A glycine sat partway along one helix of the target, HprK-related kinase A from Rheinheimera, leaving a gap among larger side chains. A 66-residue minibinder was modelled against this mostly helical site. All structures and changes in binding described here were computed, and none was seen in an experiment.

Target sequence (possibly a single domain): MTTSFVLASAPFNFQVNTSGSVLYDQLQQLYPSSVLQSTPASDIVDFQIDFKKNWLSLSQSYAFKLGQHHFRMTAKPQLLSVFEWGLNWAVSSYQNRYLCIHAAVLEKSGISLILPAPPGSGKSTLCALLMLSGWRLLSDEHCLIDPQTGLILPFVRPISLKNRSIAVLNQRYAKNIVQCVVPDTFKGTIGYLPPTAESWQLMHQPVQPAYVIFPKYNANVAATEFSGIAQSQLFMQLAVNCFNYTVLAEVGFETLGRLVKQVVGIRLEYADTDEALQLIAELD

Starting binder: MSNEILAEEIRRTPWKINPQGELFRLVFIIRKLKEVTILTAQFWRLDPDGTETKLGEGIFIDPNEN

The binder's third, fourth and fifth strands supplied most of the starting interface, with F60 beside that glycine, target G257. Every mutation was in the binder, and residues numbered above 66 belong to the target.

## Variant 1: F24E and G58M

F24E with G58M was predicted to be severely damaging. On strand 3, F24 had rested against target T246, whereas glutamate only grazed T246 and A249. On strand 5, methionine reached target F253, E254 and G257, where glycine had offered little. The binder also shifted. Trading an aromatic contact for a charge may have outweighed the added packing.

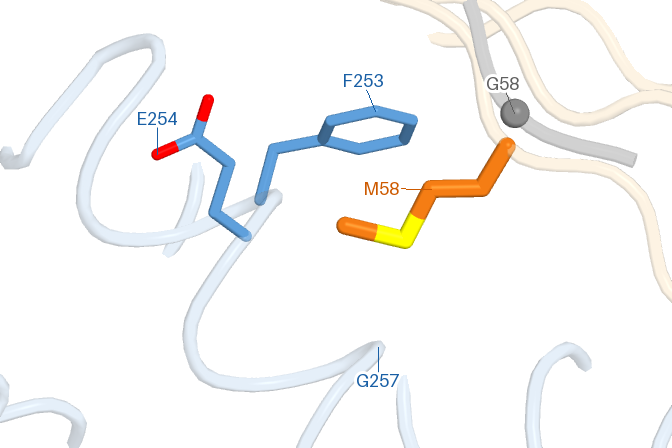
G58M near target F253, E254 and G257, with the old binder overlaid on the new pose (old side chain gray, new orange, target blue). In every panel, a dashed line is a polar contact in that particular model; only those that persist from model to model count as bonds in the text.

## Variant 2: F28Y and V36G

Combining F28Y and V36G gave a far poorer predicted binder, which could not be placed reliably. F28, on strand 3, had lain against target F235, M236, A239 and V240, a nonpolar patch that might not accommodate a hydroxyl. V36 had no consistent target contact, but glycine could have loosened strand 4.

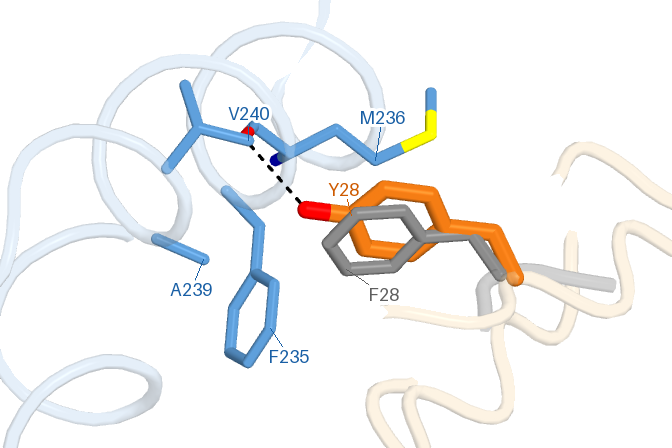
F28Y beside target F235, M236, A239 and V240.

## Variant 3: P19Q and F28M

P19Q with F28M was predicted to be highly damaging, and the binder's position became uncertain. The loop proline had touched target S93 and Y94. Glutamine removed its rigidity, while methionine replaced the flat ring of F28 with a flexible chain. Either could have unsettled the interface.

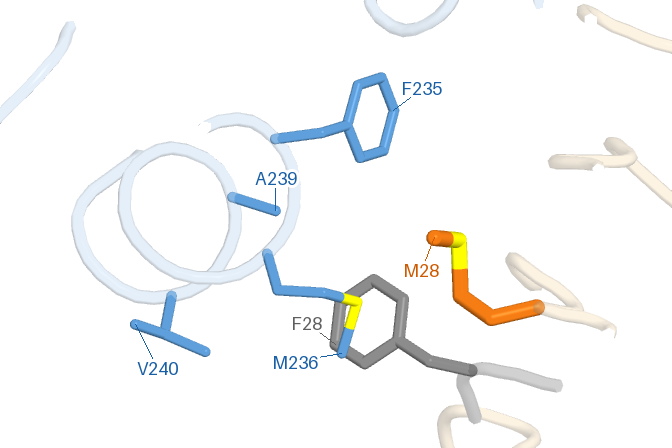
F28M beside target F235, M236, A239 and V240.

## Variant 4: I30V and F43L

The variant carrying I30V and F43L was a much poorer predicted binder, with no dependable placement. I30, on strand 3, had met target M236, and F43, on strand 4, had met A249. Both replacements stayed hydrophobic but were smaller, suggesting that reach mattered at one position or both.

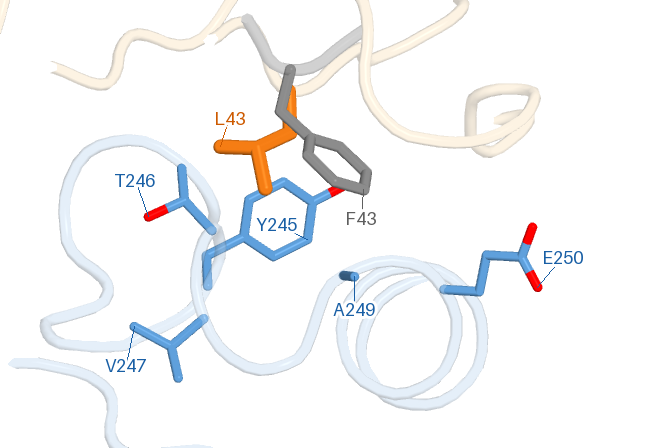
F43L overlaid on the earlier pose, with target Y245, T246, V247, A249 and E250.

## Variant 5: G58W and D62E

G58W with D62E was predicted to be advantageous, and the variant became the running best. Where glycine had hardly reached target F253, tryptophan covered F253, E254, G257 and R258, plausibly because a broad ring fits over a helical glycine. At the end of strand 5, E62 kept a hydrogen bond to the target Q231 backbone, gave up those to S232 and met A230.

The binder moved, losing target S93 and Y94, while its K16 and N18 engaged T246, the latter through a hydrogen bond to the backbone. Neither mutation could be credited alone.

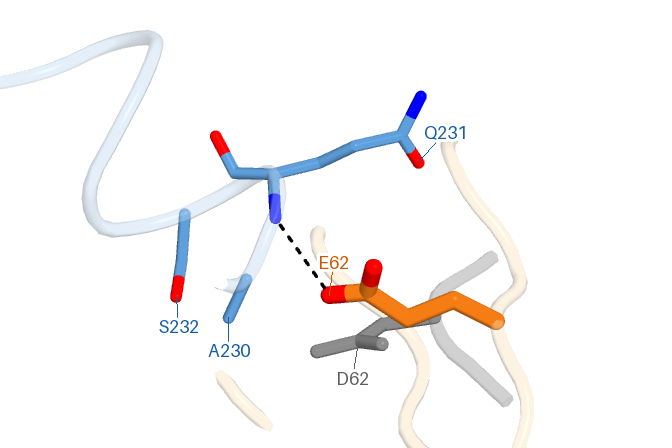
D62E near target A230, Q231 and S232, with the old binder overlaid on the new pose.

## Variant 6: L55A and F60Y

Adding L55A and F60Y was predicted to be strongly damaging. On strand 5, alanine lost the contact L55 had made with target E250. Y60 hydrogen-bonded to target Q231 but left F235, G257 and V260 as the binder shifted, and K16 and N18 came away from T246. The leucine may have helped hold the earlier orientation.

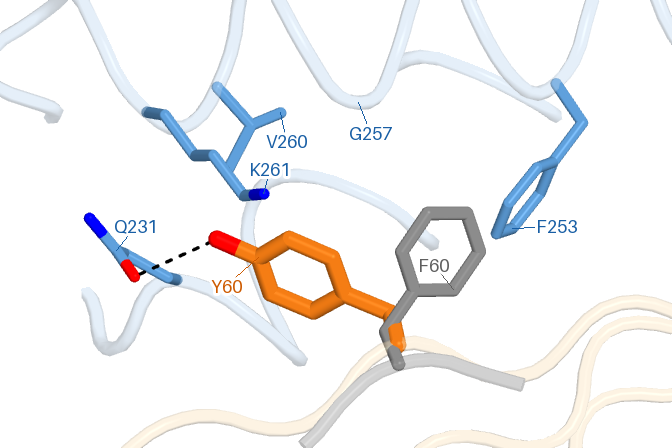
F60Y near target Q231, F253, G257, V260 and K261, with the old binder overlaid on the new pose.

## Variant 7: I30V and F60W

I30V with F60W made a far poorer predicted binder. Valine lost the contact with target S232 that I30 made in the running best. W60 hydrogen-bonded to target Q231 and retained F235 and V260, but no longer lay against G257 or K261. The larger ring may have fitted less well, although I30V had also featured in the poor prediction for variant 4.

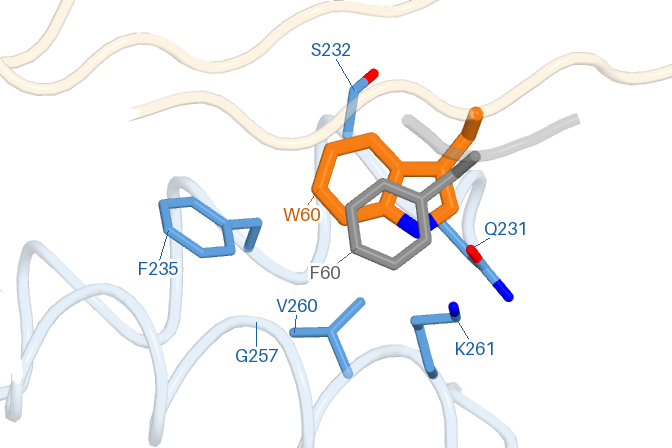
F60W among target Q231, S232, F235, G257, V260 and K261.

## Variant 8: F24T and Q42M

The prediction for F24T with Q42M was severely damaging. F24 had covered target T246 and A249, but threonine only brushed T246, and binder N18 lost its hold on T246 and V247. Position 42, on strand 4, remained marginal to target F253. As in variant 1, losing the ring at 24 seemed the likelier cause.

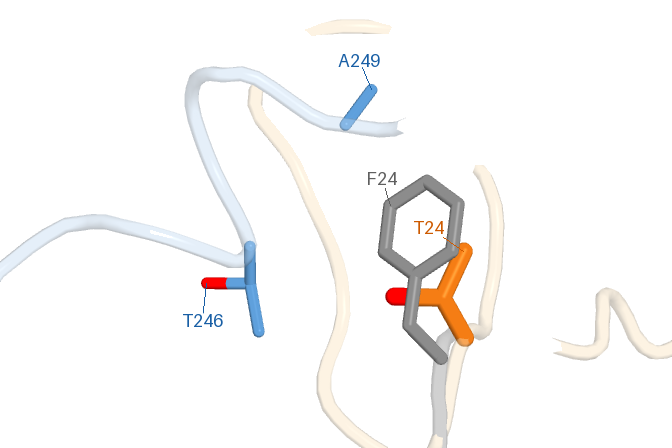
F24T beside target T246 and A249.

## Variant 9: E57M and F60Q

E57M and F60Q together yielded a much poorer predicted binder that had no reliable placement. E57, on strand 5, had only skimmed target F253, whereas F60 had nestled among Q231, F235, G257, V260 and K261. A polar, flexible glutamine was probably a weak substitute in that largely nonpolar hollow.

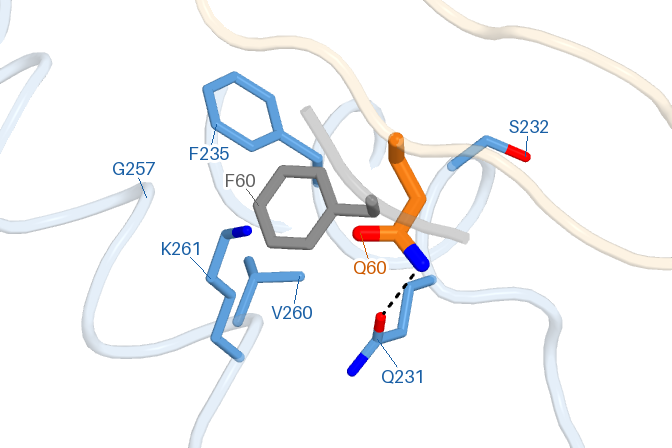
F60Q among target Q231, S232, F235, G257, V260 and K261.

## Variant 10: N3D and F60Y

N3D with F60Y was predicted to be advantageous, and both were carried forward. Position 3, in a loop, made no lasting target contact before or after. Y60 preserved the phenylalanine's packing and added a hydrogen bond to the backbone of target G257. That bond was a plausible source of the gain, though N3D could have contributed indirectly. The contrast with variant 6 suggested that tyrosine suited this hollow when L55 was present.

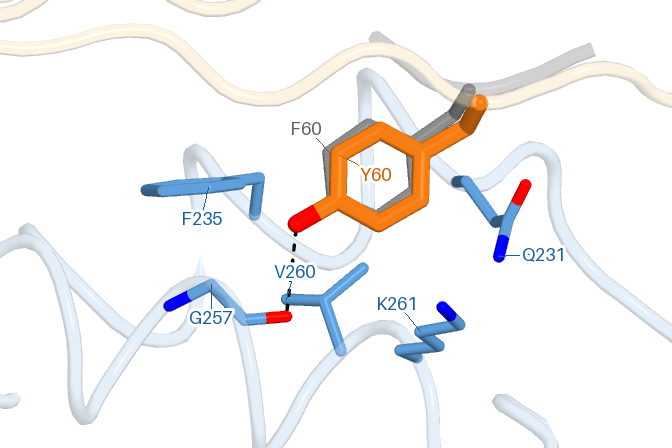
F60Y among target Q231, F235, G257, V260 and K261.

## Variant 11: I61T and E65L

Introducing I61T and E65L produced a better predicted binder, the new running best. Neither old side chain had consistently reached the target. T61, on strand 5, just brushed target Q231, while L65, in the terminal loop, settled against I229 and A230. Leucine suits such nonpolar neighbours better than glutamate, so this extension of the interface was the likelier explanation.

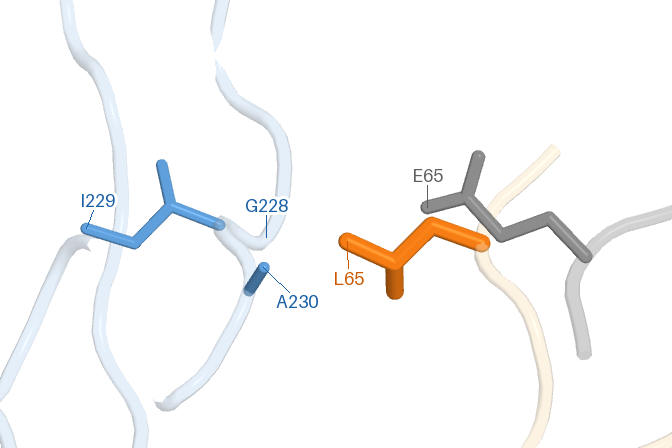
E65L beside target G228, I229 and A230.

## Variant 12: Q20L and L55G

Q20L with L55G was predicted to be very damaging, leaving the binding arrangement unresolved. Loop residue Q20 had scarcely met target V247, while L55 had leaned on E250. Glycine removed that side chain and may have weakened the strand. This echoed variant 6, although L55 was never mutated alone.

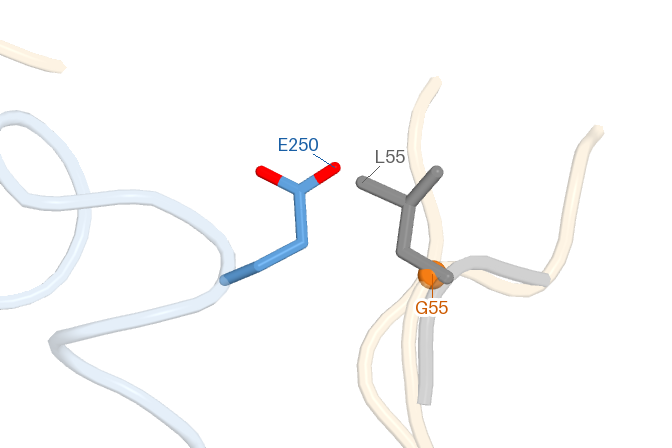
L55G overlaid on the earlier pose, with target E250.

## Variant 13: P19E and L65Y

P19E with L65Y gave a poorer predicted binder. Glutamate only grazed target V247, against which proline had rested, and Y65 kept target A230 but lost I229. Both loops thus gave up nonpolar contact, which could account for the decline.

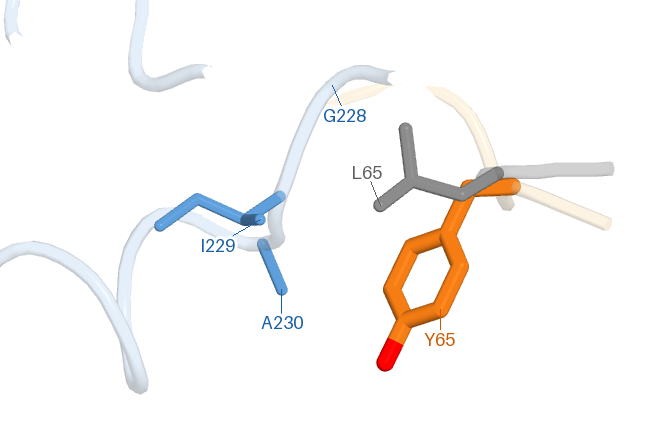
L65Y beside target G228, I229 and A230.

## Variant 14: F24Q and L26Y

The pairing of F24Q and L26Y was predicted to be highly damaging. Like earlier polar replacements at 24, glutamine hardly reached target T246. On strand 3, Y26 hydrogen-bonded to the target Y245 backbone and met T246, but lost the leucine's contact with F253. The binder shifted, pulling K16 and N18 off T246, and the new bond apparently did not compensate.

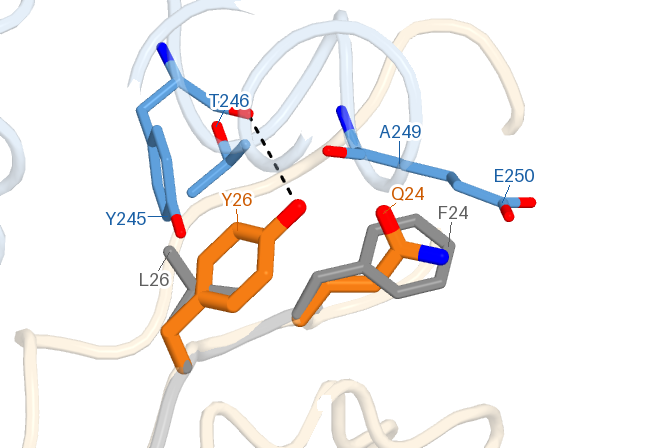
L26Y and F24Q near target Y245, T246, A249 and E250, with the old binder overlaid on the new pose.

## Variant 15: A41I and W58Y

With A41I and W58Y, the design was a far poorer predicted binder. On strand 4, isoleucine added target F253 to the alanine's contact with F235. Y58 hydrogen-bonded to the target E254 backbone but lost R258. Elsewhere, binder R11, K16 and L26 lost target M236, T246 and Y245, respectively. Crowding at 41 or reduced coverage at 58 was possible, but the contacts did not settle which.

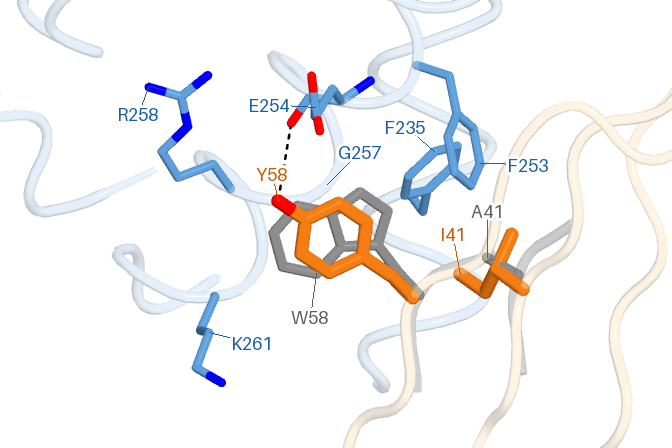
W58Y and A41I with target F235, F253, E254, G257, R258 and K261.

## Variant 16: W58V and Y60F

W58V with Y60F was predicted to be severely damaging. Valine retained target F253 but surrendered E254, G257 and R258. F60 kept the tyrosine's packing without its hydrogen bond, and binder L65 lost target I229. Since F60 had served alongside W58 in variant 5, the smaller residue at 58 probably explained much of the loss.

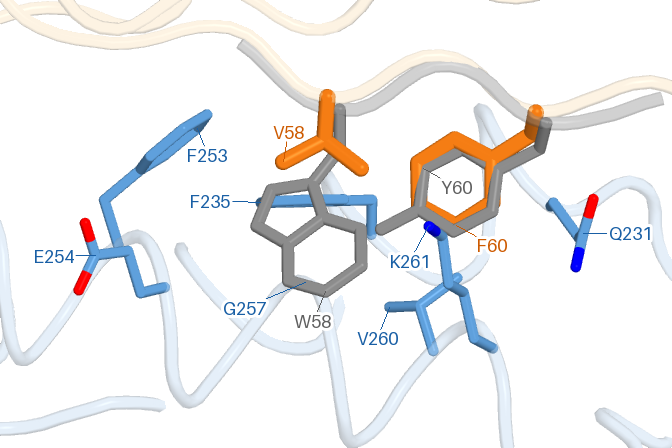
Y60F and W58V with target Q231, F235, F253, E254, G257, V260 and K261.

## The resulting design

Variant 11 was the best overall, carrying N3D, G58W, F60Y, I61T, D62E and E65L. It was a far better predicted binder than the start, with a confidently modelled interface.

Final binder: MSDEILAEEIRRTPWKINPQGELFRLVFIIRKLKEVTILTAQFWRLDPDGTETKLGEWIYTEPNLN

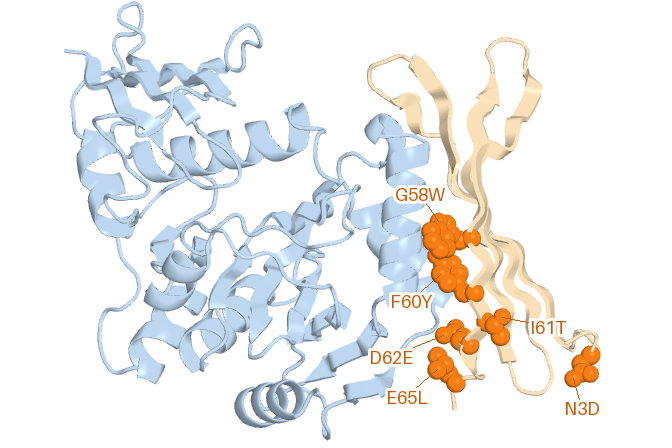
The whole final complex, with the target pale blue, the binder pale orange and side chains that differ from the start as orange spheres.

## What the target wanted

The predictions favored aromatic rings around target G257: binder W58 across F253, E254 and R258, and Y60 beside F235, V260 and K261, hydrogen-bonded to the G257 backbone. They also favored keeping hydrophobic support, with F24 at target T246, L26 and F43 at Y245 and F253, F28 at F235 and M236, I30 at S232 and L55 at E250. At the edges, binder P19 and L65 covered small nonpolar patches, while N18 and E62 bonded to the target backbone.

Because mutations came in pairs, these preferences remained inferences. The predictions argued against polar residues at 24, replacing F28, shrinking 30, 43, 55 or 58, and glutamine or tryptophan at 60. New hydrogen bonds appeared worthwhile only when the surrounding packing survived.